# Tuning a minibinder against a ketosteroid isomerase-related protein

The target was a ketosteroid isomerase-related protein from Variovorax sp. HW608.

Target sequence: MAHTVAEQALIETAKEYLRRVDAGRGDVAELCTDDVEVYFPKFGIAKGKQALFELGSGLFTRVSEISHDQQSLLCVANGDDVVVEGLSRGKTKSGVEWVGGNTPTGRFCNVFHFREGRIDRVHIHLDPDYGGEDRDRFLWGTDRSW

Starting minibinder: GIEEALVELYEILLELQKNNPNDEEVKELVEMYFKVRFMFMALQNRIRKNGEDDEESREMMEEIEEMLEELQERMEEFMERHQ

Nothing was tested at the bench, so all structures and effects on binding are predictions.

## The flanks of the binder's second helix

The first mutant combined E31->R and R48->K. The binder's E31 had rested against target K49 and Q50, while R48 lay near the like-charged target K93. The pair was predicted to impair binding severely. R31 kept the same neighbors, and K48 made no lasting contact. A positive charge beside target K49 may have been costly, though neither substitution was tested alone.

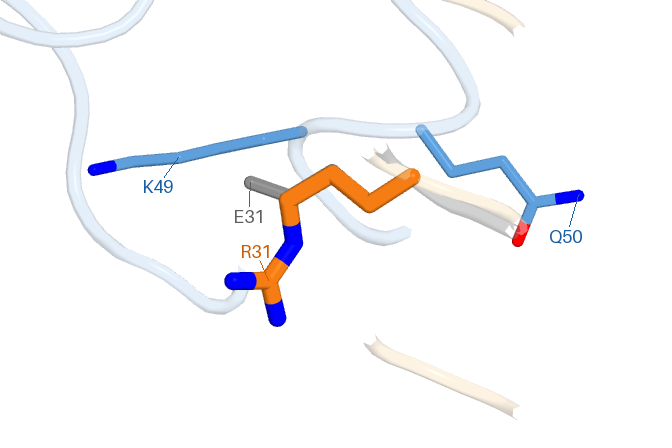
E31->R beside target K49 and Q50, with the old side chain gray, the new one orange and target residues blue. Throughout, dashed lines are the polar contacts of just the one model drawn; the discussion ignores those that don't recur across predictions.

M39->D replaced a methionine that lay against target G26. The predicted effect was strongly negative, and the mutant could not be placed reliably on the target. Glycine leaves backbone exposed, and a short, charged aspartate is probably a poor cover for it.

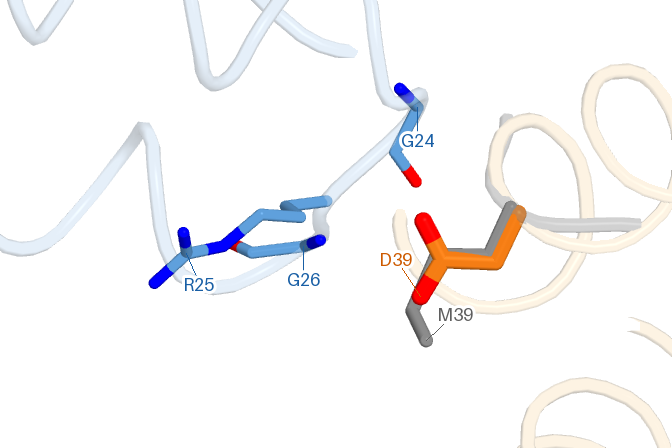
M39->D, overlaid on the parent's pose, near target G24, R25 and G26.

M39->Q put a neutral side chain of about methionine's length at the same G26 contact. It was predicted to be very damaging, again leaving the binding mode uncertain. Charge alone could not explain both results, so the position seemed to need a nonpolar side chain.

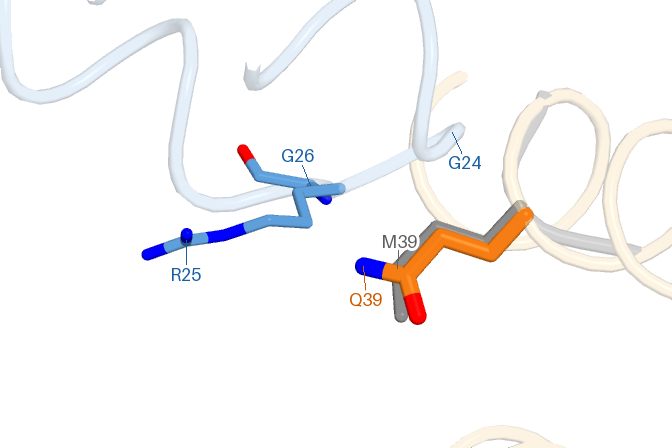
M39->Q, overlaid on the parent's pose, near target G24, R25 and G26.

R48->L changed only the arginine near target K93. This was predicted to improve binding, and the mutant became the parent sequence. L48 had no steady partner on the target, so the gain probably came from removing a repulsive charge, which the earlier lysine had retained.

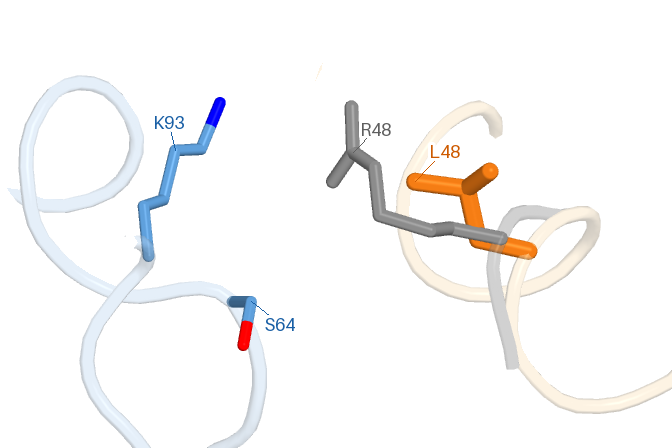
R48->L near target S64 and K93.

Next came N45->M with M60->L. The binder's N45 had hydrogen-bonded to the backbone of target V63 and S64, and M60, on its third helix, had grazed target A23 and G24. Together they were predicted to be highly harmful. M45 lay against target F60, S64 and E65, L60 made no steady contact, and binder M41 lost touch with target S57. Methionine's side chain cannot replace those hydrogen bonds, a plausible but unisolated cause.

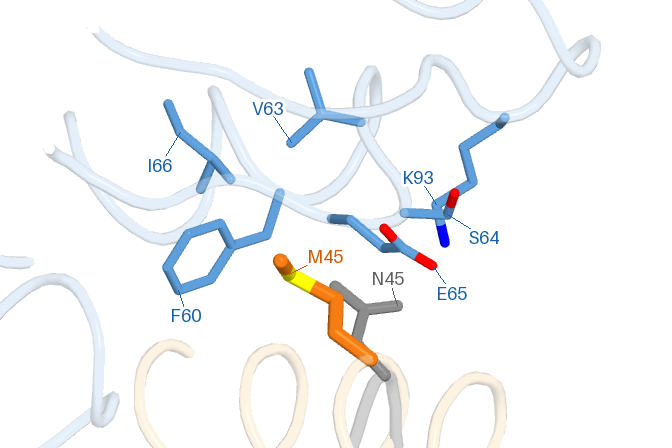
N45->M among target F60, V63, S64, E65, I66 and K93.

## Around the target's F53 and Q50

F34->W and K35->M were made together. F34 had sat on target Q50, F53 and E54, and K35 on target G26 and F53. The combination was predicted to be advantageous, and both were carried into the parent sequence. W34 reached target S57 as well, M35 kept lysine's partners, and binder F38 gained a backbone hydrogen bond to S57. The larger ring may have covered more of the target's helix, and an uncharged chain may have suited F53, but their shares could not be separated.

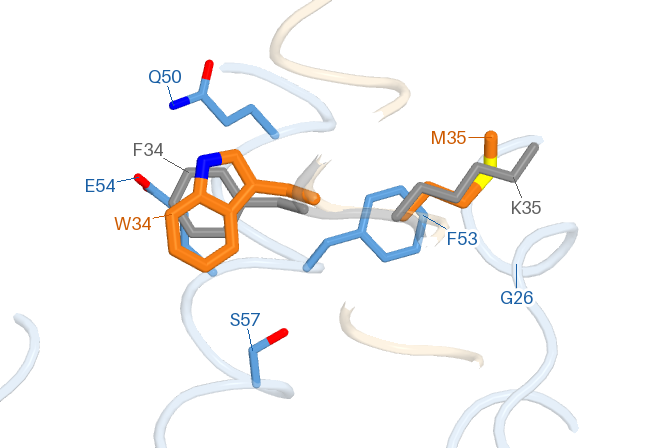
F34->W and K35->M with target G26, Q50, F53, E54 and S57.

Another mutant paired M35->Y, at the contact with target G26 and F53, with M41->L, where methionine spanned target S57, F60 and T61. The predicted effect was negative. Y35 kept its neighbors, but L41 no longer reached T61. Binder F38 picked up target R25 and G26 while M39 lost G26, perhaps because the bulky tyrosine shifted the local fit.

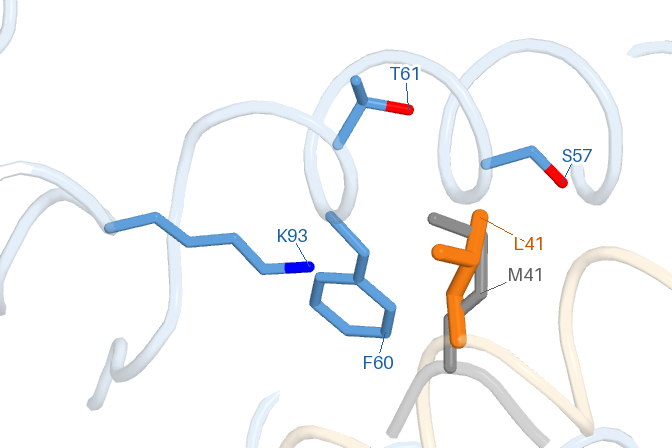
M41->L beside target S57, F60, T61 and K93.

E31->K and A42->V altered the glutamate beside target K49 and Q50 and the alanine against target G24 and F60. Binding was predicted to be greatly impaired, and no dependable pose emerged. Lysine could have repelled K49, or the branched valine could have crowded a tight spot.

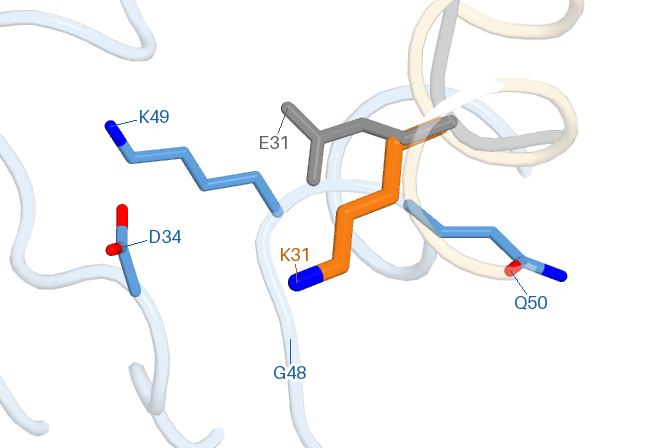
E31->K, overlaid on the parent's pose, near target D34, G48, K49 and Q50.

On its own, M35->E exchanged the methionine on target G26 and F53 for an acid. It was predicted to be harmful. E35 touched the same residues, suggesting that the cost lay in holding a charge against an aromatic ring and a glycine.

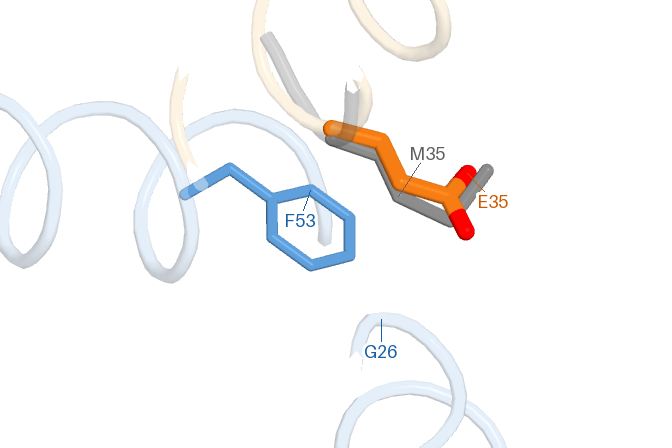
M35->E against target G26 and F53.

Q17->R, at a first-helix position with no stable target contact, was combined with E31->N, next to target K49 and Q50. This mutant was predicted to impair binding. R17 brushed Q50, and N31 hydrogen-bonded to the Q50 backbone but lost K49. The new bond may not have made up for losing the acid near that lysine, though R17 could also have contributed.

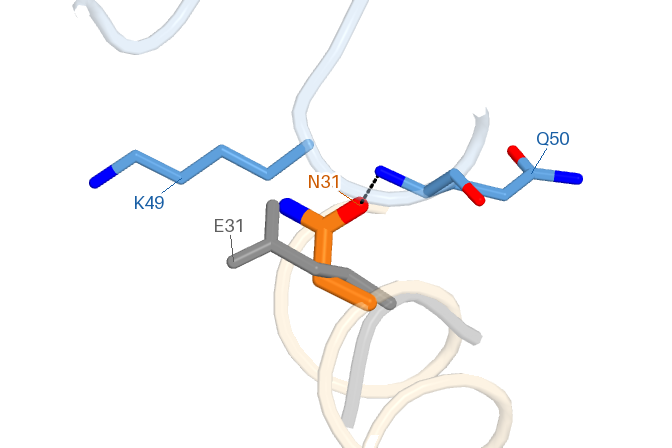
E31->N beside target K49 and Q50.

## Along the target's helix, from Q50 to F60

V30->H and R37->F replaced a valine resting on target Q50 and an arginine that only skimmed target S57. Their predicted effect was sharply negative. The binder adopted a different pose, with H30 off the target and F37 against target S57 and F60. The new ring may have favored a poorer arrangement, or histidine may have been a bad fit at position 30.

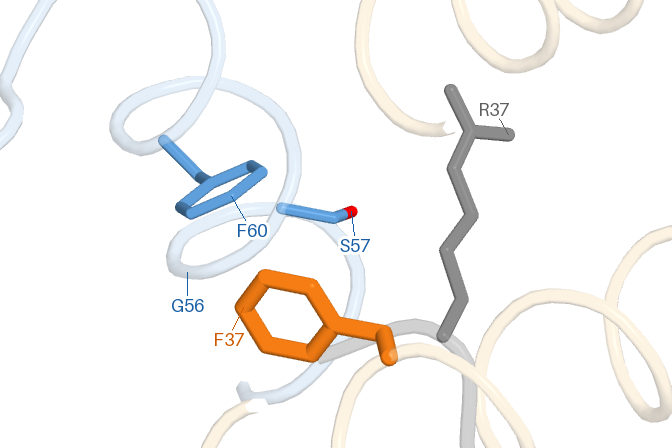
R37->F with target G56, S57 and F60.

E31->L came with F38->R. E31 had bordered target K49 and Q50, while F38 had nestled among target G24, F53, G56 and F60 and made the backbone bond to S57. The pair was predicted to be severely damaging, and the complex could not be modelled with confidence. Burying arginine among aromatic rings and glycines was a likely problem, although the glutamate was lost too.

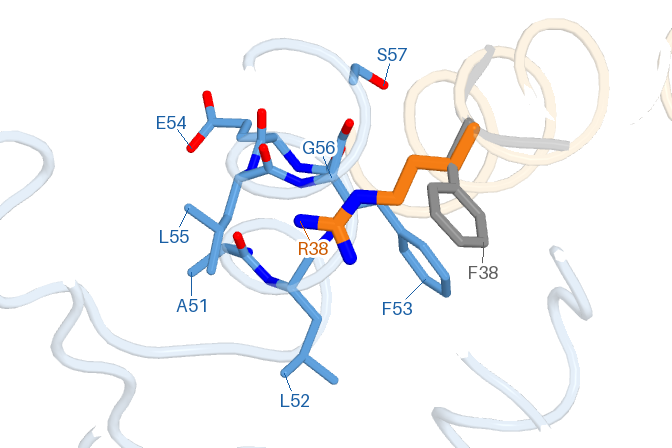
F38->R, overlaid on the parent's pose, with target residues A51 through S57.

V30->M and R37->K revisited the valine on target Q50 and the arginine at the edge of target S57. These substitutions were predicted to be helpful, and both joined the parent sequence. M30 made only glancing contact with Q50, whereas K37 settled more fully against S57. The slimmer lysine may have fitted better, but such small contact changes did not clearly explain the gain.

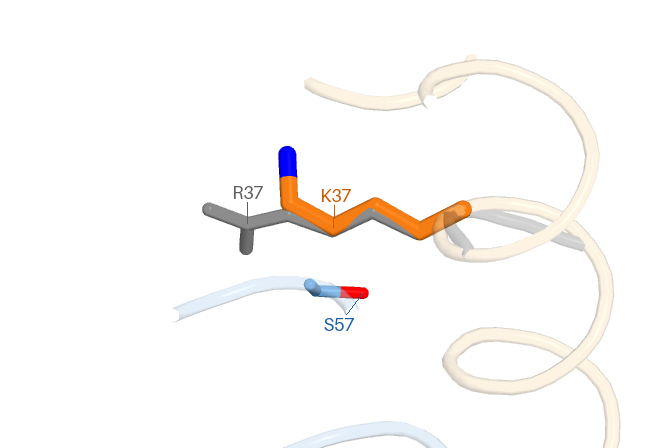
R37->K beside target S57.

## The target's S64 and E65, and the S57 patch

K49->R changed the binder's own K49, which lay against target E65. It was predicted to be tolerated, with no clear gain, and was not kept. R49 stayed on E65 and added a hydrogen bond to the backbone of target S64. Either basic residue seemed to suit the acidic neighbor, and an exposed hydrogen bond often adds little because water competes for it.

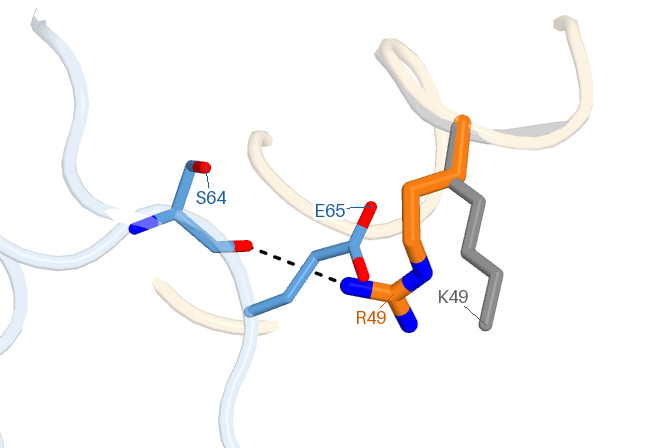
Binder K49->R with target S64 and E65.

The same K49->R, beside target E65, was then paired with M41->L, on target S57, F60 and T61. The predicted effect was neutral, and the parent sequence stayed. R49 behaved as before, L41 again gave up T61, and binder N45 gained hydrogen bonds to target K93 and the F60 backbone. Leucine's acceptability here hinted that tyrosine had been the larger problem in the earlier M35->Y pairing.

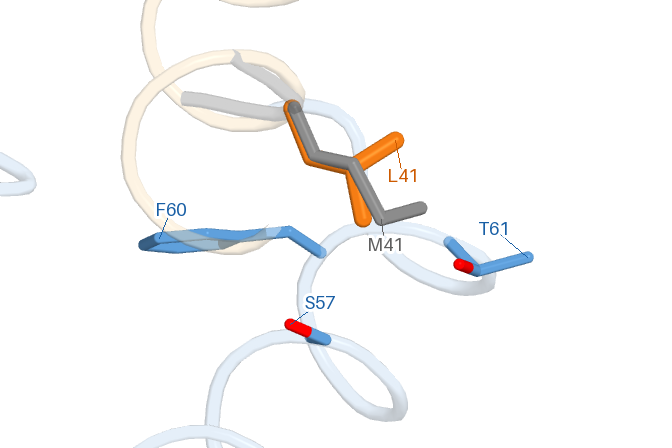
M41->L against target S57, F60 and T61.

W34->Y and M41->F changed the tryptophan covering target Q50, F53, E54 and S57 and the methionine on target S57, F60 and T61. They were predicted to be very harmful. Y34 fell short of S57, F41 missed T61, and binder F38 lost its backbone bond to S57. Since leucine had given up T61 without evident cost, the smaller ring at 34 or the rigid bulk at 41 seemed a likelier cause.

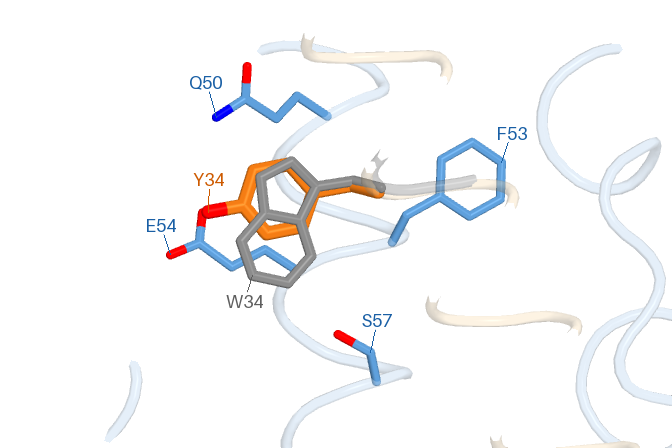
W34->Y with target Q50, F53, E54 and S57.

## The complex as a whole

The best design carried V30->M, F34->W, K35->M, R37->K and R48->L. It was predicted to bind far better than the starting sequence, with a confidently modelled interface.

Final sequence: GIEEALVELYEILLELQKNNPNDEEVKELMEMYWMVKFMFMALQNRILKNGEDDEESREMMEEIEEMLEELQERMEEFMERHQ

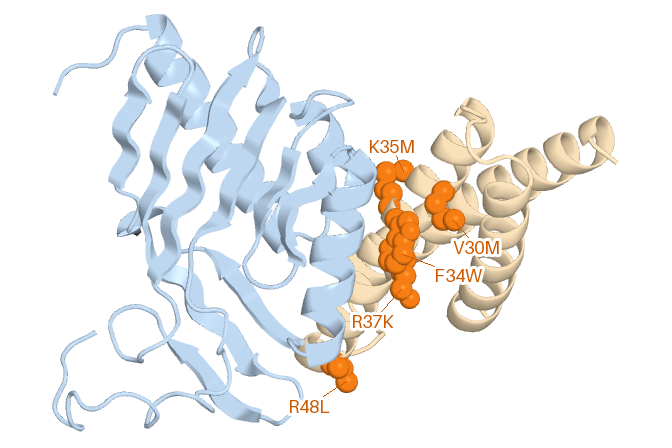
The final complex, with the target pale blue, the binder pale orange and the side chains changed from the start as orange spheres.

The predictions favored a binder helix with a largely nonpolar face. Its center held W34 along target Q50, F53, E54 and S57, and F38 among target G24, F53, G56 and F60. Flexible, uncharged methionines suited positions 35 and 39 over target G26. Target F60 was met by a small A42 and by methionine at 41, where leucine also appeared acceptable.

Around that core, the predictions favored E31 beside target K49, lysine at 37 by target S57, N45 bonding to the backbone at target V63, a basic residue at 49 facing target E65, and an uncharged leucine at 48. Every mutant that replaced E31 fared worse, though each carried a second substitution.

The clearest things to avoid were polar side chains at 39, an acid at 35 and arginine at 48 near target K93. Paired substitutions also cautioned, less firmly, against positive charge at 31 or 38, losing the asparagine at 45, and adding aromatic bulk at 35, 37 or 41.